Q: What is the target, and where does the binder sit?

A: It is RelE, an addiction module toxin from an unclassified Devosia. An antibody Fv is placed against a helical surface where acidic side chains border a hydrophobic patch. The structures and binding effects, however believable, are only computed and have not been measured.

Q: The target reads: MIIRWTQTAQRDRDDAIDYLMEESPQAALLVDQRIDDSLPILHHHPYAGRIGRARGTRELIVPDTPYIAVYRVEGQEILILRLVHMARH

The starting Fv reads: VH: QVQLQQSGPGLVKPSQTLSLTCGISGDSISKSRSLWNWLRQSPSRGLEWLGRTYYFFRWSNDYAVSMKSRITINPDTSRNQFSLQLNSVTPEDTAVYYCARLRLSSSSSTSAGLAVWGRGTLVTVSS VL: QSVLTQPPSASGTPGQRVTISCSGSSSSSGRILINWYQQVPGKPPKLLIYYNDNRPSGVSDRFSGSKSGTSASLAISGLQSEDEADYYCEAIDISSSGSVFGGGTKLTVL

How are residues named?

A: Numbering runs sequentially along each chain, without an antibody scheme. Binder residues are marked heavy-chain or light-chain, and unmarked ones are the target's. Each design is built from and compared with the reference, the best so far.

Q: Heavy-chain R33 forms salt bridges with D14 and D18 and lies against I17, while the light-chain G98 backbone hydrogen-bonds to Q26. What do heavy-chain R33→P and light-chain G98→T do?

A: The design is far less likely to bind, by the model, and has no reliable placement. Proline removes the charge and threonine restricts a flexible backbone; either could be responsible.

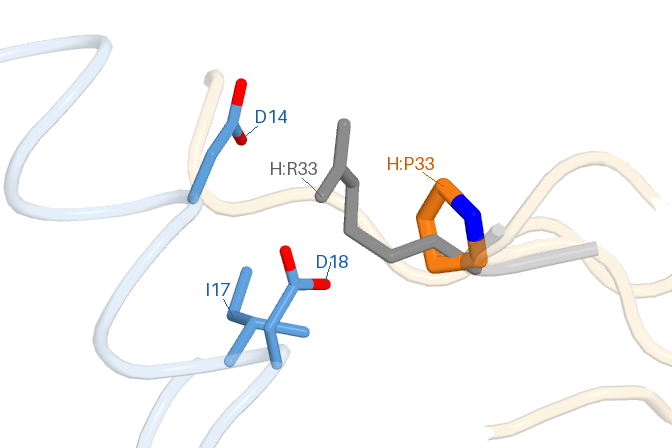
Heavy-chain R33→P overlaid on the earlier pose near D14, I17 and D18, with the old side chain gray, the new orange and target residues blue. Here and below, any dashes link polar atoms that lie close in one sampled model; the text goes by what most predictions agree on, which may be fewer bonds.

Q: And heavy-chain R33→E alone, at those same aspartates?

A: Binding becomes far less likely, by the model. No dependable pose emerges, probably because glutamate replaces attraction to D14 and D18 with repulsion.

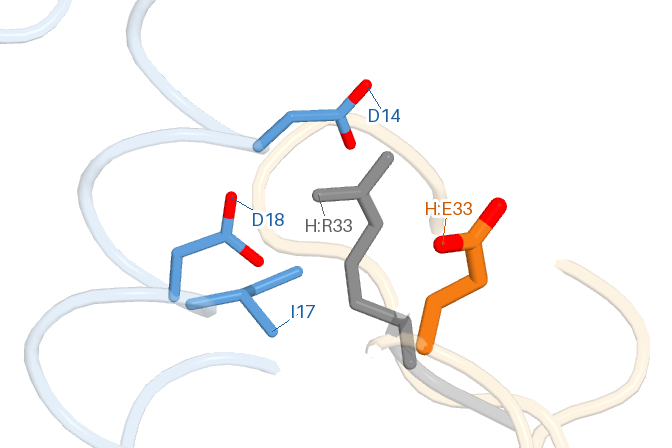
Heavy-chain R33→E overlaid on the earlier pose near D14, I17 and D18.

Q: Heavy-chain A112 only grazes L29. What about heavy-chain A112→L?

A: The model makes this far less likely to bind and cannot place it with confidence. There may be no room for leucine.

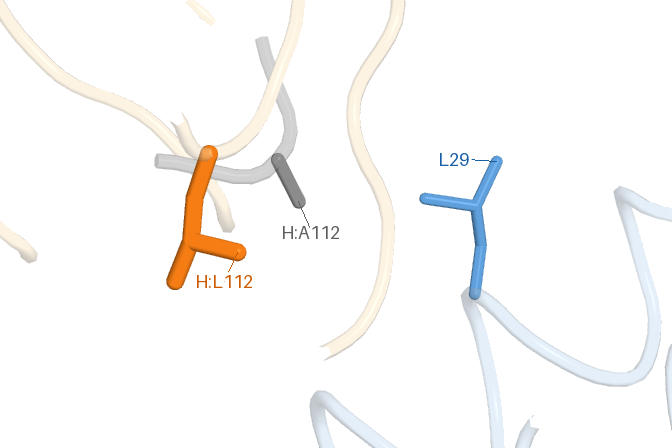
Heavy-chain A112→L overlaid on the earlier pose near L29.

Q: Heavy-chain F57 has no consistent target contact. How does heavy-chain F57→R fare?

A: It is more likely to bind, by the model, and becomes the reference. The arginine forms a salt bridge with E22, so complementing this acidic edge plausibly helps. Heavy-chain L104 also reaches D32, though heavy-chain L35 leaves M21.

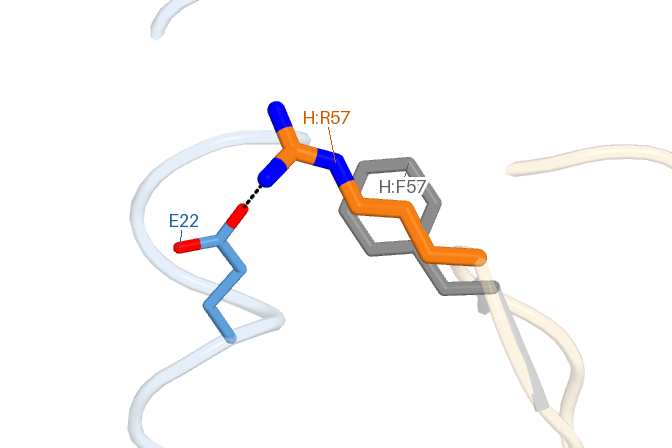
Heavy-chain F57→R with E22.

Q: On this reference, what does heavy-chain A112→L do, where alanine still brushes L29?

A: Again the model finds binding far less likely. The Fv sits differently and the leucine finds no lasting contact, consistent with a poor fit for bulk.

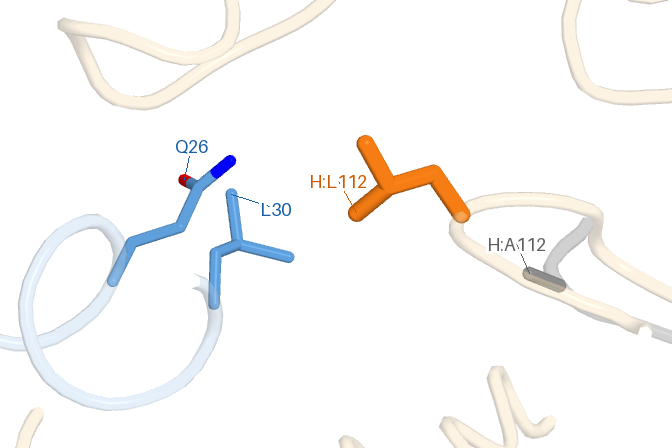
Heavy-chain A112→L near Q26 and L30, with the old binder overlaid on the new pose.

Q: Take heavy-chain R33→F, L35→S and S106→T with light-chain S96→A. The old residues meet, respectively, D14, I17 and D18; P25; Q10, R13 and D14; and Q26.

A: This design is far less likely to bind, by the model, with no trustworthy pose. Losing the arginine's salt bridges is a suspect, but the substitutions cannot be separated.

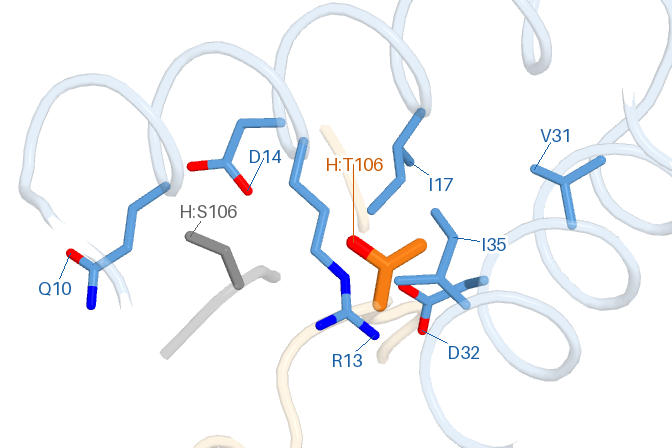
Heavy-chain S106→T overlaid on the earlier pose, with Q10, R13, D14 and I17 among the residues drawn.

Q: Heavy-chain L35 rests against P25. What follows from heavy-chain L35→F?

A: The model rates it less likely to bind. Phenylalanine reaches M21 as well as P25, but light-chain I92 loses L29 and light-chain N54 loses its hydrogen bond to D36. The larger ring may nudge the rest of the interface away.

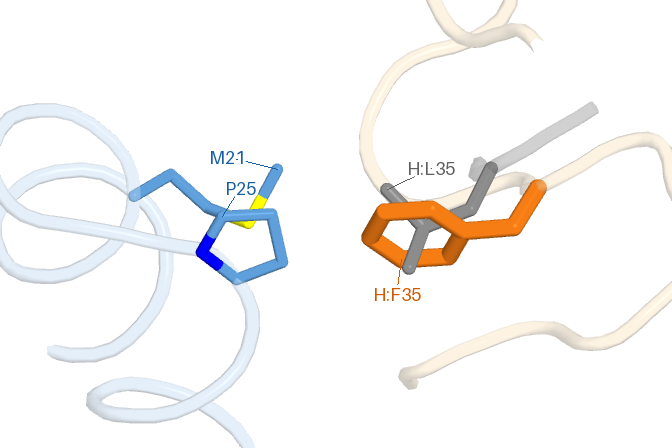
Heavy-chain L35→F with M21 and P25.

Q: What about heavy-chain L104→V, S107→Q and A112→G with light-chain S97→V? The leucine contacts I17, L29 and D32, heavy-chain S107 has no steady partner, and the other two skim L29 and Q26.

A: Together they are more likely to bind, by the model, and all carry forward. Heavy-chain V104 keeps the leucine's contacts, heavy-chain Q107 hydrogen-bonds to Q10, and heavy-chain S111 gains a hydrogen bond to D32. Smaller side chains may let CDR-H3 settle closer, though no single substitution can be credited.

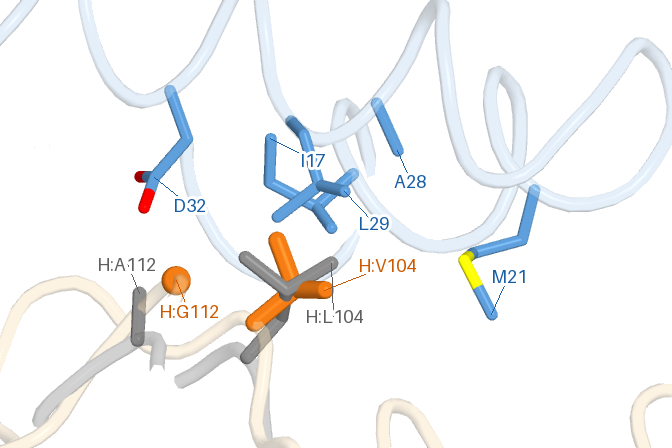
Heavy-chain L104→V and A112→G with I17, M21, A28, L29 and D32.

Q: Consider heavy-chain L35→I, S106→G and G112→L with light-chain S96→N. In order, the old residues touch M21 and P25, touch Q10 and R13, graze L29, and hydrogen-bond to Q26.

A: By the model, binding is far less likely. The isoleucine keeps its contacts and the new glycine's backbone bonds to Q10 and R13, but the asparagine loses the Q26 bond and heavy-chain V104 leaves I17 and D32. Leucine at heavy-chain 112 is a plausible culprit, given its earlier results.

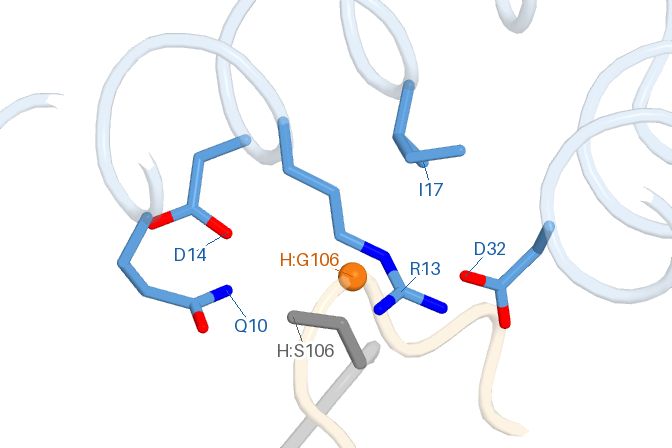
Heavy-chain S106→G with Q10, R13, D14, I17 and D32.

Q: Heavy-chain V104 nestles against I17, L29 and D32. What does heavy-chain V104→S do?

A: It leaves the Fv far less likely to bind, by the model. The pose shifts, serine retains only L29, and heavy-chain R33 trades its D14 salt bridge for one with D32. A small polar side chain probably cannot anchor the loop on this hydrophobic patch.

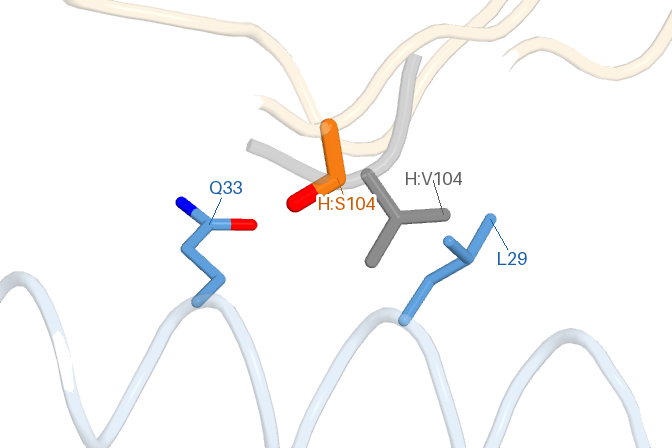
Heavy-chain V104→S near L29 and Q33, with the old binder overlaid on the new pose.

Q: And heavy-chain V104→P at that patch, with light-chain N54→D, where asparagine lightly touches D36?

A: The pair is far less likely to bind, by the model, and no pose is convincing. Proline may distort the loop, or aspartate may repel D36.

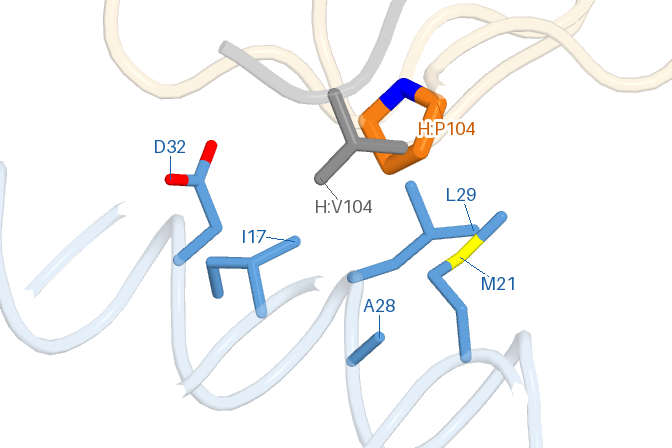
Heavy-chain V104→P with I17, M21, A28, L29 and D32.

Q: How about heavy-chain S32→T, R33→T and Y54→F with light-chain I92→A? The serine grazes D18, the arginine bridges D14 and D18, the tyrosine meets P25, and the isoleucine meets L29.

A: The model judges binding far less likely. In an altered pose, the threonines just brush L29 and Q33, the phenylalanine lies on M21, and the alanine has no stable partner. The missing salt bridges may contribute.

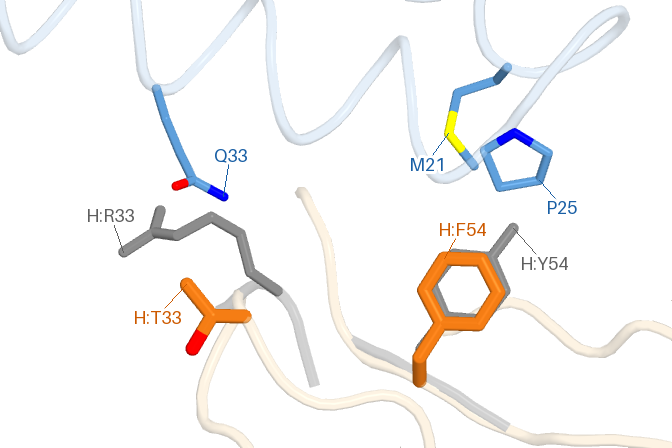
Heavy-chain R33→T and Y54→F near M21, P25 and Q33, with the old binder overlaid on the new pose.

Q: Heavy-chain R52 leans on P25. What happens with heavy-chain R52→S?

A: It is about as likely to bind, by the model, and the reference stays. Serine makes no steady contact, and light-chain D93, S96 and G98 lose their backbone bonds to Q26, while light-chain I92 gains contact there. Those lost interactions may be dispensable.

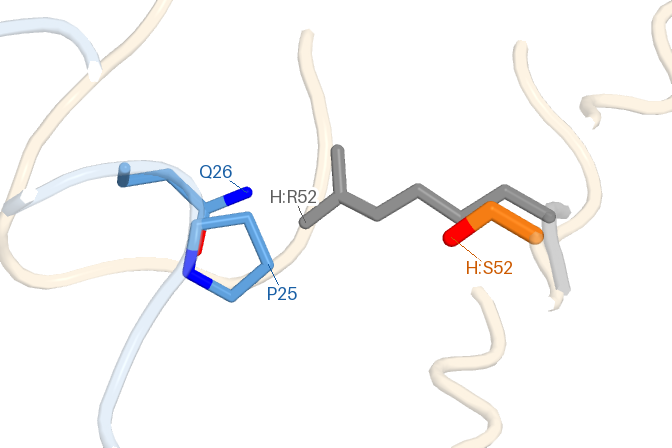
Heavy-chain R52→S with P25 and Q26.

Q: Heavy-chain Y54 touches P25, and heavy-chain F56 touches D18 and E22. What about heavy-chain Y54→W and F56→W?

A: The model finds this design more likely to bind, so it becomes the reference. Both tryptophans keep those contacts, heavy-chain W54 adds a hydrogen bond to the M21 backbone, and heavy-chain L102 reaches L29. Broader rings and the indole NH may suit this helix end, though neither substitution is tested alone.

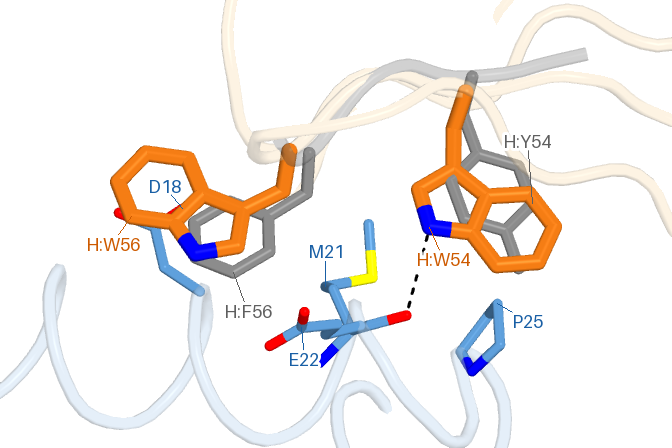
Heavy-chain Y54→W and F56→W with D18, M21, E22 and P25.

Q: Take heavy-chain L35→I, W56→Y and V104→P with light-chain I92→L. The old residues contact, respectively, M21 and P25; D18 and E22; I17 and D32; and L29.

A: Binding is far less likely, by the model. The first two keep their partners, proline swaps D32 for L29, and the new leucine only skims Q26 and L29. Heavy-chain S106 also loses its Q10 bond. Proline may reshape CDR-H3, but it never appears alone.

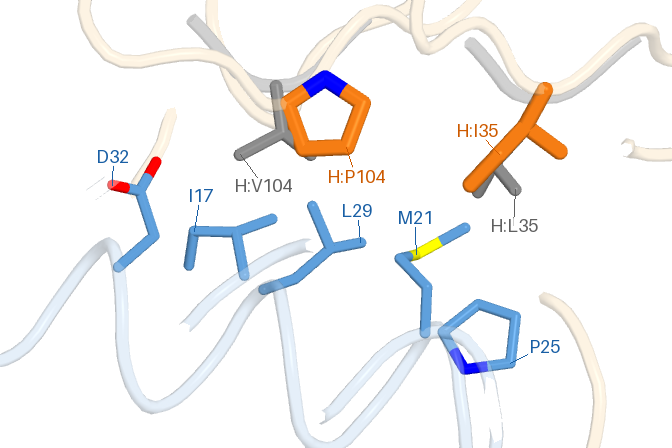
Heavy-chain V104→P and L35→I with I17, M21, P25, L29 and D32.

Q: Heavy-chain R33 still bridges D14 and D18 and touches I17. What does heavy-chain R33→N give?

A: A design less likely to bind, by the model. Asparagine hydrogen-bonds to D18, and heavy-chain S106 moves its hydrogen bonding from Q10 to D14. Neutral bonds apparently cannot replace arginine's charge and reach.

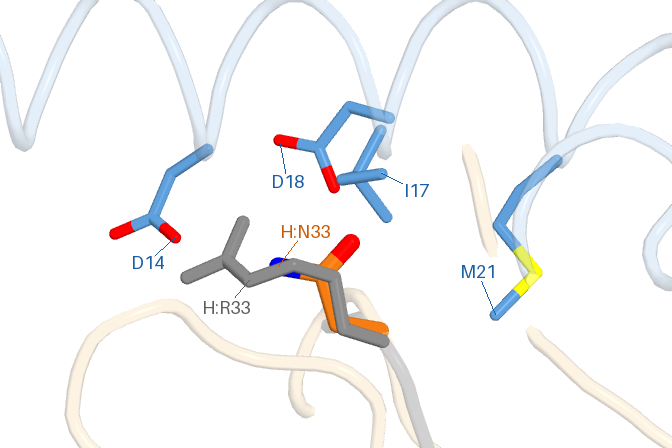
Heavy-chain R33→N with D14, I17, D18 and M21.

Q: What of heavy-chain S106→Y and S111→Y with light-chain G30→Y and D93→A? The serines hydrogen-bond to Q10 and D32, and the other two bond through their backbones to R34 and Q26.

A: The likelihood of binding is about unchanged, by the model, so none is kept. Heavy-chain Y106 lies against W5, Q10 and R13, light-chain Y30 reaches D64, and both light-chain backbone bonds survive. Heavy-chain Y111 loses D32, so gains and losses may cancel.

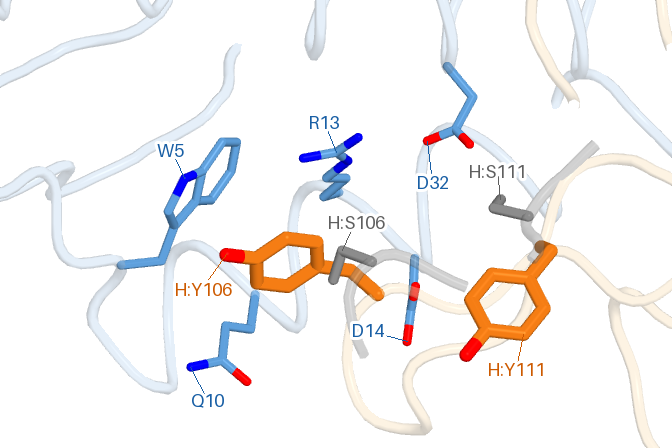
Heavy-chain S106→Y and S111→Y with W5, Q10, R13, D14 and D32.

Q: Heavy-chain G112 just brushes L29. How does heavy-chain G112→D fare?

A: By the model, it is far less likely to bind. Aspartate finds no regular partner, heavy-chain V104 moves from I17 to M21, and heavy-chain R33 loses its close fit against D18. As with leucine, size may be the trouble, perhaps compounded by charge near D32.

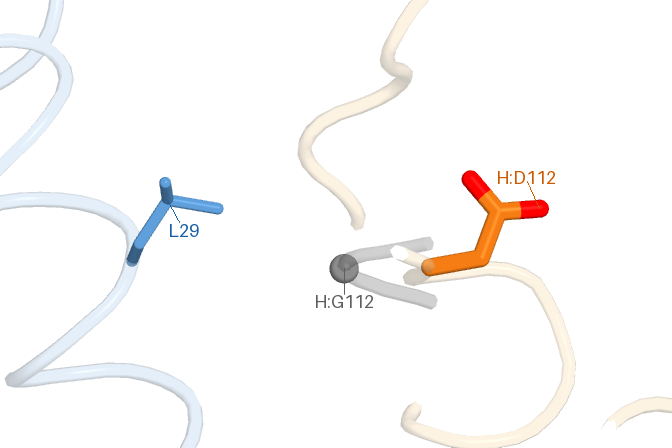
Heavy-chain G112→D with L29.

Q: Which design is best overall?

A: The reference with the two new tryptophans, which is far more likely to bind than the start, by the model, and has a confidently predicted interface. It carries heavy-chain Y54→W, F56→W, F57→R, L104→V, S107→Q and A112→G, plus light-chain S97→V. In this structure, the salt bridge to E22 comes from heavy-chain R58 rather than R57.

Its sequence is: VH: QVQLQQSGPGLVKPSQTLSLTCGISGDSISKSRSLWNWLRQSPSRGLEWLGRTWYWRRWSNDYAVSMKSRITINPDTSRNQFSLQLNSVTPEDTAVYYCARLRVSSQSSTSGGLAVWGRGTLVTVSS VL: QSVLTQPPSASGTPGQRVTISCSGSSSSSGRILINWYQQVPGKPPKLLIYYNDNRPSGVSDRFSGSKSGTSASLAISGLQSEDEADYYCEAIDISSVGSVFGGGTKLTVL

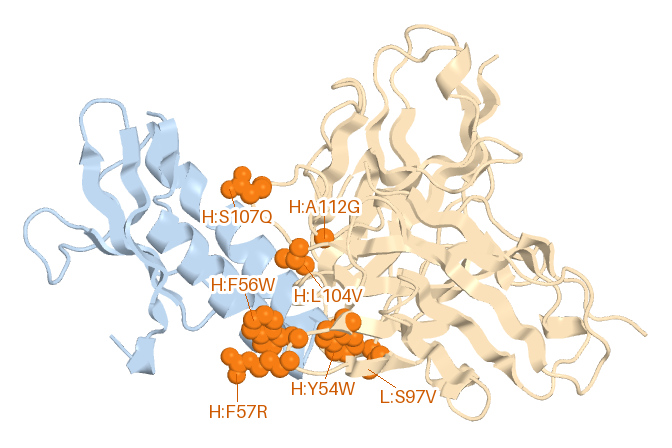
The final complex, with the target pale blue, the binder pale orange and side chains that differ from the start as orange spheres.

Q: What does this target want from a binder?

A: The predictions favor positive charge along the acidic helix: arginine at heavy-chain 33 for D14 and D18, and arginine in CDR-H2 near E22. They favor an aliphatic residue such as valine at heavy-chain 104 against I17, leucine over phenylalanine at heavy-chain 35, and tryptophans, judged as a pair, at heavy-chain 54 and 56. Light-chain L33, Y51, I92 and I94 cover the surface around L29 and L30, though their individual contributions are untested.

Heavy-chain 112 does best small, as glycine or alanine, while heavy-chain 52 tolerates serine. The predictions disfavor losing the charge at heavy-chain 33, placing serine or probably proline at heavy-chain 104, and putting leucine or aspartate at heavy-chain 112.